# Minibinder design against 6,7-dimethyl-8-ribityllumazine synthase

The target is 6,7-dimethyl-8-ribityllumazine synthase from Chloroflexota.

Target sequence: MRLGKIIKGSRIGQDLRFAVVVAFFNEQITSKLLEGCIDGLVENGVKKDFITVVSVPGSLELGVVAKKMAGSYKYDAIICLGAVIKGETSHYDIVANWGAYSMTQAALDTGIPVILGYLTTENEEQAEARSGGSVGNKGYDAALTGIEMANLMKTLGNTER

Starting minibinder: MTLLERLFDLLREALAIADERYPDGDITNDEYDEAAAEVSAGSGLNEEEKIKFILVVGAFRSIFAPR

Predicted structure:
């Protein structure tokens, strides 16, 4: 156990299987998150055949689909990709909070890592910066986290159900 | 208070520790993980709950720790 209870997993993606659930809403941003995510997985040894991509209409659907994919126990981790930009919907705060809650609860219910690779930003410029721009790519970061968490959970022995 | 609410409170505590310790800019993955480990160790969580906290920490890493 790392400094107590959390041991850091490796970034070796060989033999790991992933479901990547991507929201269609804000497709110009989420497609870049998806590209970054796939790059991060493949660059670290994940075979393309071991990556399942599922498109959903919006960020609210990410949690429901993530739970279904996690509950299949076919994947070592689930990666959710989406973007919610403040001002695009009158329910920005609800969507952002509810999405994160739903995706996190899916992980607690199944023991399968669910990675929140989505943006909740104030404007489109911030979203562009974090989807392959000056700040980096949150999809790529989510892929690295997904590999580390998948390996960590295998070390802990809780993913064999 | 639900377990998820309790784990979110612990995550917020970890973020507050990291922000105070590393005030100049975005925290790294290692700084985030370090703060989370400290909070987990002092939390009173049992072993099953600590594993669930690991899942919460991992879920939010990409949001709160860019690299």
């Amino acid at each position: 156990m790392r400094l107590g209870k959390i041991i850091k997993g490796s970034r070796i993606g060989q033999d790991l299987r992933f479901a990547v659930v991507v929201a269609f809403f804000n497709e110009q941003i989420t497609s870049k998150l998806l590209e970054g995510c796939i790059d991060g997985l493949v660059e670290n040894g994940v075979k393309k055949d071991f990556i399942t991509v599922v498109s959903v209409p919006g960020s609210l659907e990410l949690g429901v689909v993530a739970k279904k994919m996690a509950g299949s126990y076919k994947y070592d981790a689930i990666i959710c990709l989406g973007a919610v930009i403040k001002g695009e919907t009158s329910h920005y705060d609800i969507v952002a909070n509810w999405g994160a809650y739903s995706m996190t609860q899916a992980a607690l219910d199944t023991g399968i890592p669910v990675i929140l690779g989505y943006l909740t930003t104030e404007n489109e410029e911030q979203a562009e910066a974090r989807s392959g721009g000056s700040v980096g790519n949150k999809g790529y970061d989510a892929a690295l986290t997904g590999i580390e968490m998948a390996n960590l959970m295998k070390t802990l022995g809780n993913t064999e159900r | 208070m639900t377990l998820l609410e309790r784990l979110f409170d612990l995550l917020r505590e970890a973020l507050a520790i990291a922000d105070e310790r590393y005030p100049d800019g975005d925290i790294t993955n290692d700084e985030y993980d370090e703060a989370a480990a400290e909070v987990s160790a002092g939390s009173g969580l049992n072993e099953e709950e600590k594993i669930k906290f690991i899942l919460v920490v991992g879920a939010f890493r990409s949001i709160f720790a860019p690299r």

All structures here are computed, and every binding outcome is a prediction drawn from them rather than a measurement.

Mutant 1. Ser62Pro, in the binder's third helix, is predicted to be tolerated. Ser62 hydrogen-bonds to the backbone of target Ala142 and, through its own backbone, to target Lys138. Proline keeps the Lys138 bond and rests its ring against target Ile115, Leu116, Ala142 and Thr145. The added packing may offset the lost hydrogen bond. The starting sequence remains the working design.

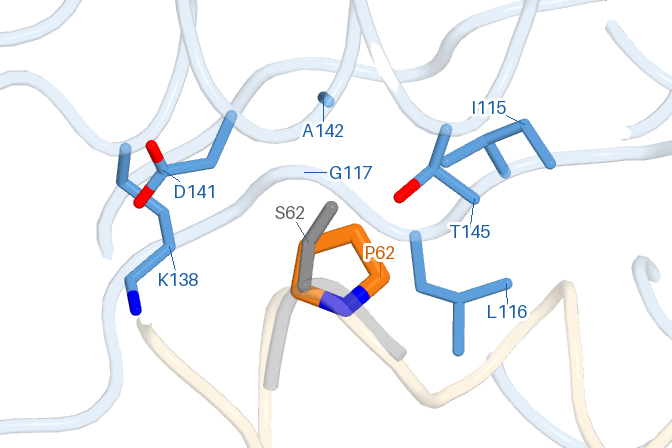
Ser62Pro beside target Ile115, Leu116, Lys138, Ala142 and Thr145, with the old side chain gray, the new one orange and target residues blue. The close-ups each come from a single predicted structure, whose polar contacts are dashed; the text goes by what most predictions agree on, which may be fewer bonds.

Mutant 2. Ile54Phe, also in the third helix, ranks lower than the working design. Ile54 lies against target Ile6 and Met149, while the mutant has no reliably predicted placement on the target. Both side chains are hydrophobic, so the difficulty is probably shape, with a broad, rigid ring fitting poorly here. Ile54 stays.

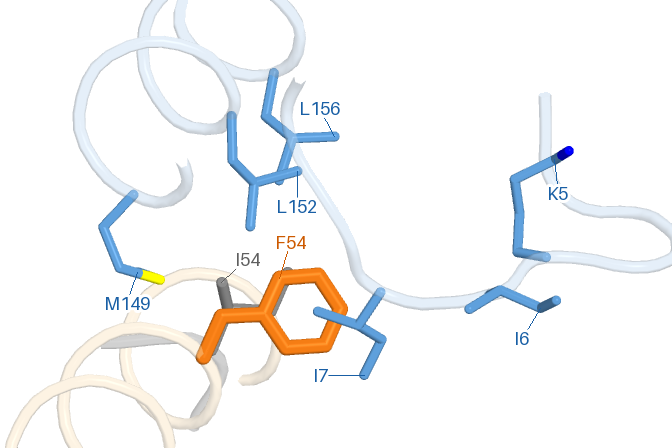
Ile54Phe near target Ile6, Met149, Leu152 and Leu156.

Mutant 3. Leu4Arg, Ala37Thr and Arg61Pro, one in each binder helix, are together predicted to diminish binding. Leu4 covers target Tyr101, Thr104, Gln105 and Leu108, and Ala37 has no consistent contact. Arg61 leans on target Thr145 and forms a salt bridge with Glu148, which proline cannot do. That loss could matter, as could the new charge at position 4, but the mutant's binding mode is uncertain and the swaps cannot be separated. None is kept.

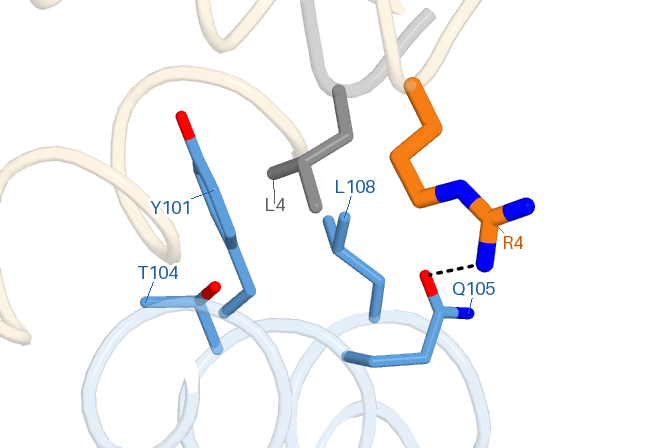
Leu4Arg with target Tyr101, Thr104, Gln105 and Leu108.

Mutant 4. With Ala59Pro in the third helix, the modelled interaction gets much weaker. The backbone of Ala59 hydrogen-bonds to the backbone of Leu116, on a target strand. Proline has no amide hydrogen and restricts the shape of the main chain, so it plausibly disrupts this close approach, although the mutant complex is too uncertain to show how. The working design retains alanine.

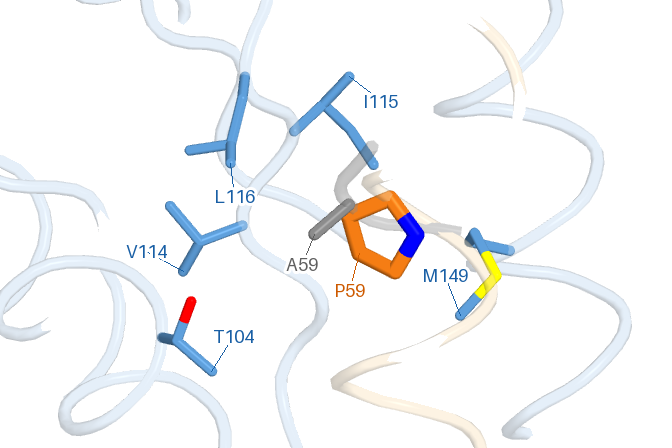
Ala59Pro next to target Val114, Ile115 and Leu116.

Mutant 5. Phe53His, Ala59Arg and Phe60Tyr, all in the third helix, give a mutant that ranks far lower. Phe53 makes no lasting target contact, Ala59 supplies the backbone bond to target Leu116, and Phe60 sits against target Ala100, Thr104 and Leu116. No dependable arrangement emerges after the swaps. Arginine may crowd the backbone pairing, and tyrosine may push a hydroxyl into a largely nonpolar site, but neither effect is isolated. All three are dropped.

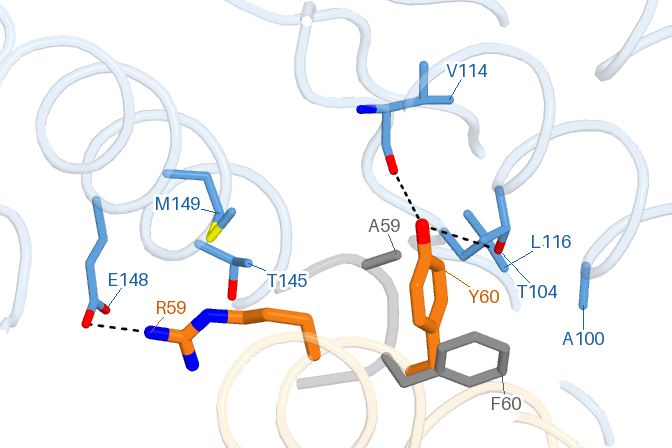
Phe60Tyr and Ala59Arg among target Ala100, Thr104, Leu116, Glu148 and Met149.

Mutant 6. Leu4Ala, in the first helix, leaves predicted binding about the same. Alanine gives up the leucine's contacts with target Tyr101 and Thr104 and only grazes Gln105 and Leu108. Meanwhile binder Val56 gains a contact with Leu108, which may compensate. A large side chain at position 4 thus appears dispensable, but with no gain Leu4 is retained.

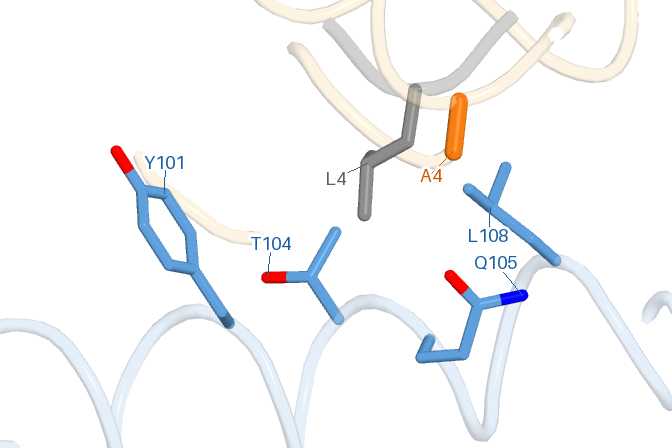
Leu4Ala facing target Tyr101, Thr104, Gln105 and Leu108.

Mutant 7. Ile63Val, near the end of the third helix, ranks level with the working design. Both side chains touch target Leu116. Valine is a carbon shorter but still branched and nonpolar, which seems enough to preserve that contact. The swap is not carried forward.

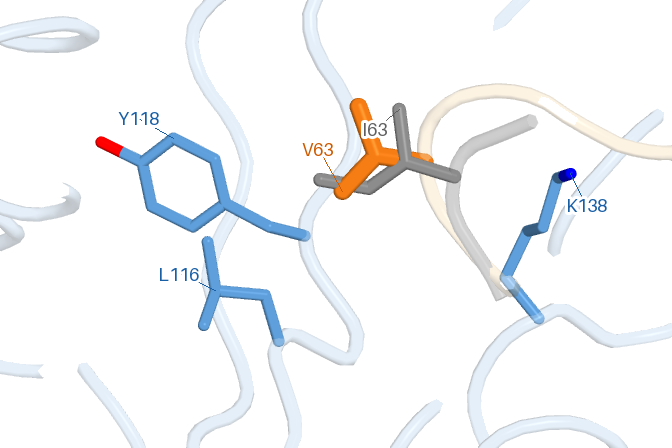
Ile63Val near target Leu116, Tyr118 and Lys138.

Mutant 8. Combining Leu7Arg in the first helix with Glu47Tyr and Ile63Gln in the third is predicted to be damaging. Binder Leu7 normally meets target Leu108, Ile63 meets target Leu116, and Glu47 has no regular partner. The mutant cannot be placed with confidence. Putting charged or polar groups opposite these target leucines is a reasonable explanation, though each swap's share is unknown. The working design is unchanged.

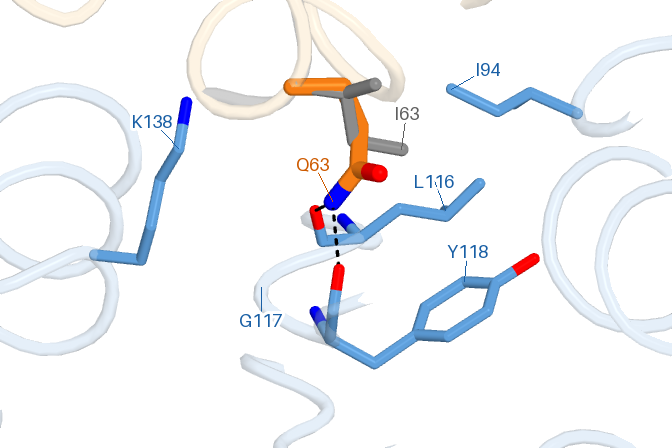
Ile63Gln with target Ile94, Leu116, Tyr118 and Lys138.

Mutant 9. The modelled interaction gets far weaker when Asp30Tyr, in the second helix, is joined by Lys52Trp and Ala59Trp in the third. In the working design, Asp30 forms a salt bridge with target Lys8, Lys52 lies along target Leu108, and Ala59 pairs with the backbone of target Leu116. The new aromatic residues remove the charge at position 30 and add considerable bulk, and the resulting complex is poorly defined. Every mutant that alters Ala59 so far ranks far lower, suggesting little room there, but only proline has been tried alone. These swaps are discarded.

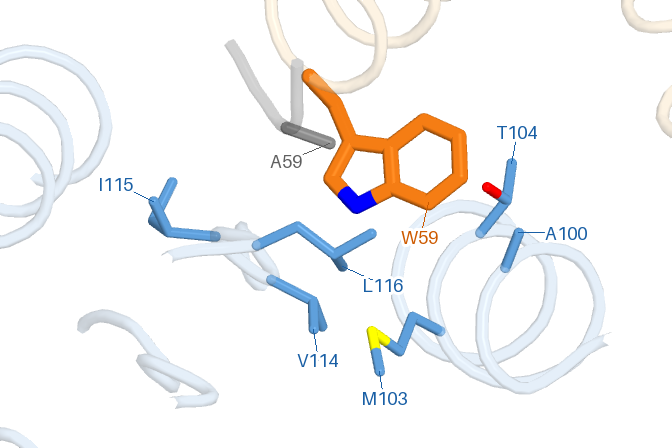
Ala59Trp amid target Ala100, Met103, Thr104, Val114 and Leu116.

Mutant 10. Ile63Met makes little difference to predicted binding. Methionine keeps the isoleucine's contact with target Leu116, reaches Ile94 and Tyr118, and adds a backbone hydrogen bond to Lys138. Elsewhere, binder Leu15 now touches target Tyr92, and binder Asp19 hydrogen-bonds to it. The contacts do not explain why these additions bring no advantage. Position 63 seems to accept nonpolar side chains of varied length, and Ile63 stays.

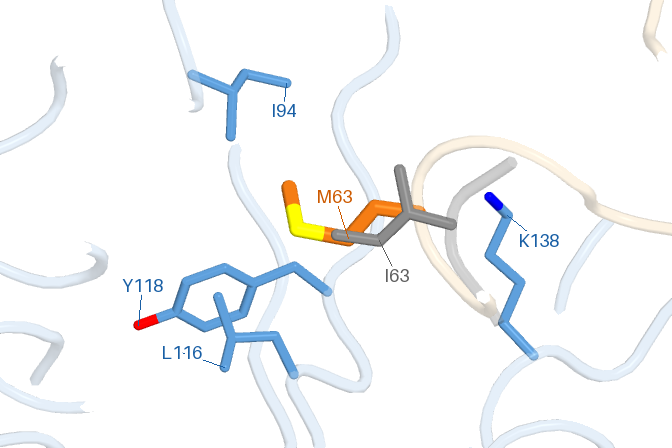
Ile63Met beside target Ile94, Leu116, Tyr118 and Lys138.

Mutant 11. Leu7Met, Asp30Asn and Leu55Gln, in the first, second and third helices respectively, are predicted to diminish binding. Leu55 occupies a hydrophobic patch formed by target Ala107, Leu108, Gly111, Pro113 and Met153, where a polar amide would probably be poorly accommodated. Asparagine also lacks the charge that Asp30 offers target Lys8, while methionine is a milder change for Leu7 against target Leu108. The mutant's position is unresolved, and no single swap can be blamed. None is adopted.

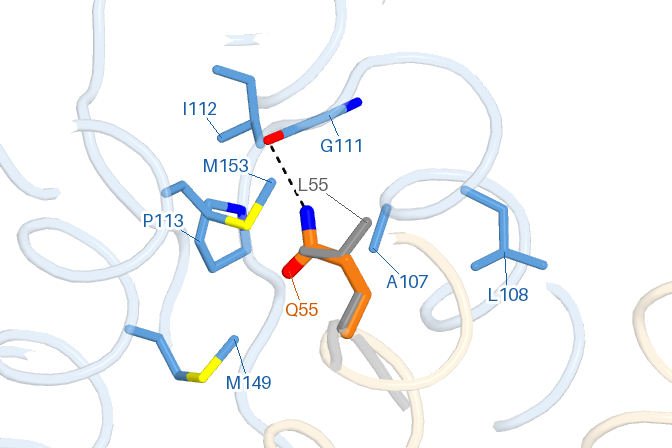
Leu55Gln with target Ala107, Leu108, Gly111, Pro113 and Met153.

Mutant 12. Glu47Gln, early in the third helix, is predicted to be tolerated. Glu47 has no persistent contact with the target, and glutamine merely brushes target Arg2. The charge at this peripheral position apparently matters little. The working design keeps glutamate.

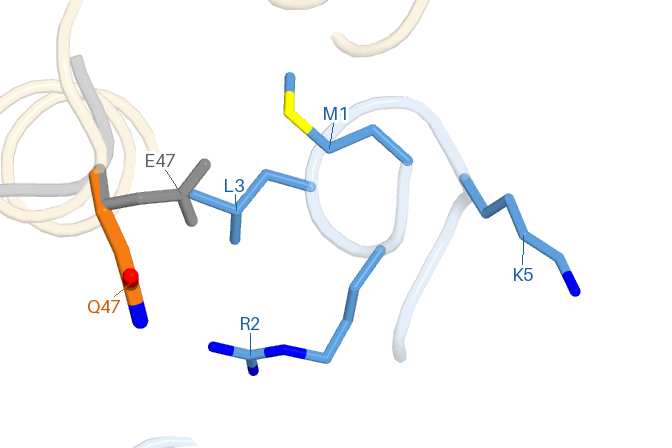
Glu47Gln near target Met1, Arg2, Leu3 and Lys5.

Mutant 13. Under the swap Ile54Tyr, the modelled interaction gets weaker. Where isoleucine sits against target Ile6 and Met149, tyrosine loses Ile6 and makes only glancing contact with Met149. Together with the phenylalanine result, this suggests that an aromatic ring cannot settle into the space. The swap is rejected.

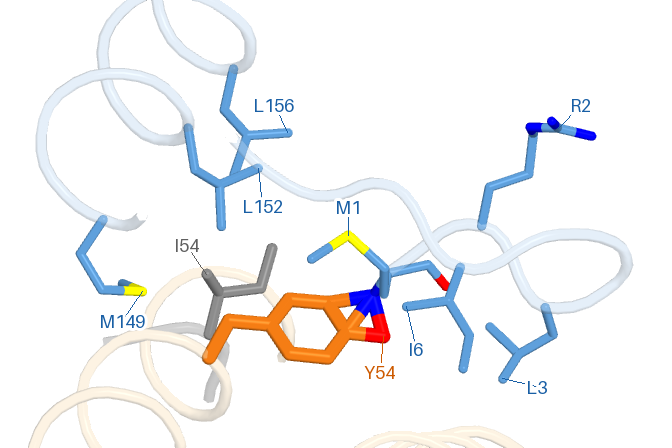
Ile54Tyr near target Ile6, Met149, Leu152 and Leu156.

Mutant 14. Ile54Arg ranks about the same as the working design. Arginine trades the contacts with target Ile6 and Met149 for packing against Leu152 and a hydrogen bond to the backbone of Ile7. Binder Arg61 also comes close to target Arg11, a potentially repulsive pairing. A flexible side chain can apparently find alternative partners from position 54 where the rigid rings do not. Without a net gain, isoleucine remains.

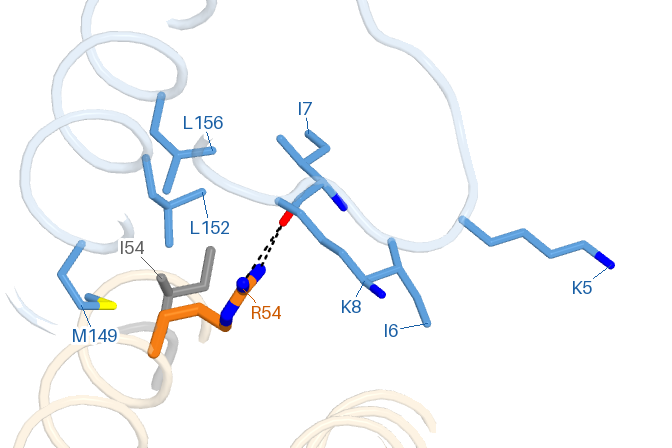
Ile54Arg with target Ile6, Ile7, Met149 and Leu152.

Mutant 15. Pro66Ser, in the binder's C-terminal loop, is predicted to boost binding. Proline lightly touches target Lys138 and Asp141, and serine only skims Lys138, so its direct contacts do not account for the gain. The additions are nearby: the backbone of binder Ala65 hydrogen-bonds to Lys138, and binder Arg61 gains a hydrogen bond to target Thr145. Removing the proline ring may free the tail to lie more favorably. This mutant becomes the working design.

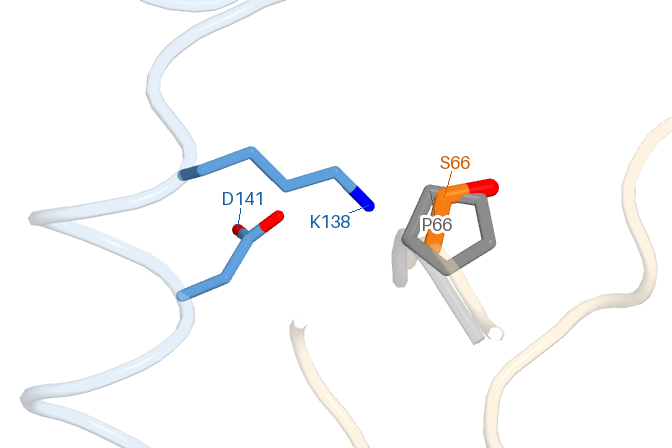
Pro66Ser beside target Lys138 and Asp141.

Mutant 16. Adding Arg67Pro at the last residue of the new working design has no clear effect on the modelled interaction. Arginine rests on target Tyr140, whereas proline rests on Asp141. One contact at the end of the chain seems to substitute for another, and the positive charge appears unnecessary. Arg67 is retained.

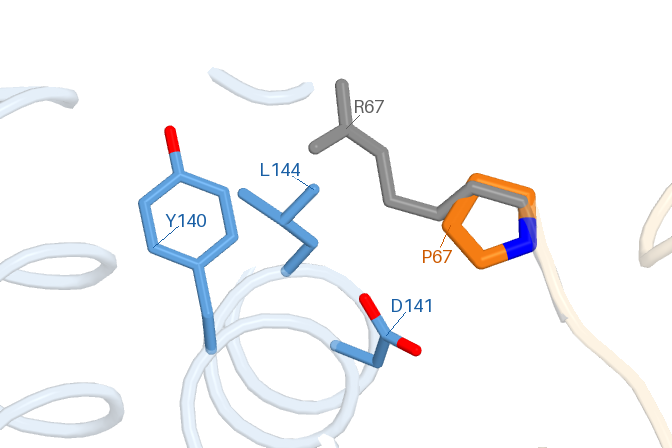
Arg67Pro with target Tyr140, Asp141 and Leu144.

Mutant 17. Phe64Ala, at the end of the third helix, is predicted to be damaging. In the working design the phenyl ring lies against His91, Ile94 and Val95 on a target helix, and alanine maintains none of these contacts. The likely cause is that a methyl group is too short to cover this largely nonpolar surface. Phe64 stays.

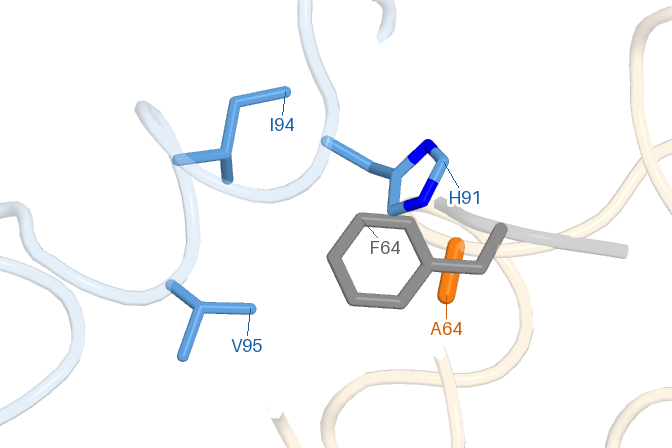
Phe64Ala facing target His91, Ile94 and Val95.

Mutant 18. Asn29Phe in the second helix, together with Ser62Pro and Arg67Pro, is predicted to be advantageous. Asn29 has no stable contact, whereas Phe29 reaches target Asp141. Pro62 loses the serine's hydrogen bond to target Ala142, keeps the backbone bond to Lys138, and nestles against Ile115, Leu116, Asp141, Ala142 and Thr145. Pro67 leaves target Tyr140 for Asp141 and Leu144, and binder Ser66 now hydrogen-bonds to Lys138.

All three new rings touch Asp141, so they may jointly improve the fit around it. Each proline was neutral alone, Pro62 on the earlier background, and Phe29 is untested alone, so the gain belongs to the combination. All three swaps are kept.

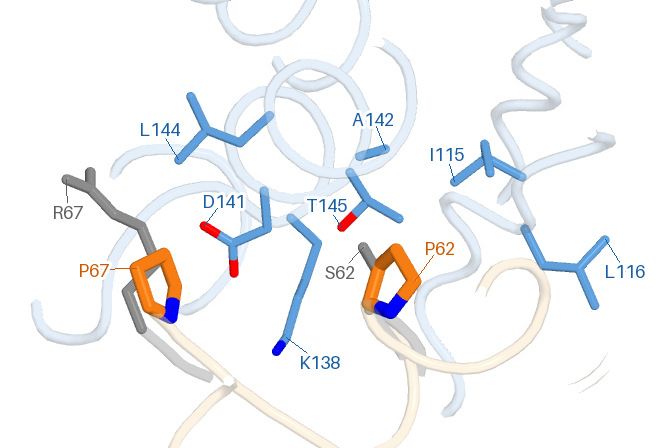
Ser62Pro and Arg67Pro among target Ile115, Leu116, Lys138, Asp141, Ala142, Leu144 and Thr145.

The best design overall is mutant 18, which carries Asn29Phe, Ser62Pro, Pro66Ser and Arg67Pro. It ranks far higher than the starting design, and its interface is predicted with confidence.

Final minibinder: MTLLERLFDLLREALAIADERYPDGDITFDEYDEAAAEVSAGSGLNEEEKIKFILVVGAFRPIFASP

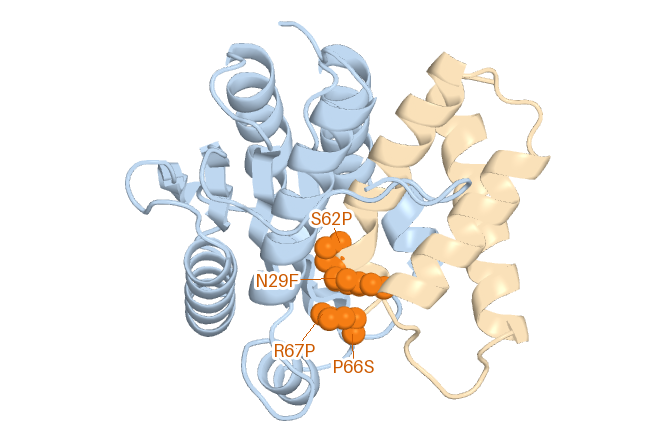
The whole final complex, with the target pale blue, the binder pale orange and side chains that differ from the start as orange spheres.

Against this target, the predictions favor a mainly hydrophobic interface carried by the binder's third helix. Binder Ala59 pairs with the backbone of target Leu116 and appears best left small and free of proline. Binder Phe64 supplies a large nonpolar surface for target His91 and Val95. Leu55 fills the patch around target Leu108, Pro113 and Met153, and Phe60 covers target Ala100, Thr104 and Leu116. The case for keeping these two nonpolar rests on their contacts and on combined swaps. From the first helix, binder Leu7 and Phe8 extend the packing over target Leu108, Tyr101 and Thr104. There is more latitude at binder position 4, which accepts alanine, and at 63, which accepts isoleucine, valine or methionine.

Around this core, the final model pairs binder Asp30 and Asp33 with target Lys8, and binder Arg61 with target Glu148, though no single swap tests these salt bridges. The predictions prefer serine to proline at binder position 66, in a tail that hydrogen-bonds to target Lys138, and they favor Phe29, Pro62 and Pro67 as a set around target Asp141. They argue against proline at 59, aromatic rings at 54 and shortening Phe64 to alanine. With less certainty, they also discourage bulk at 59 and polar replacements at 7, 55, 60 and 63.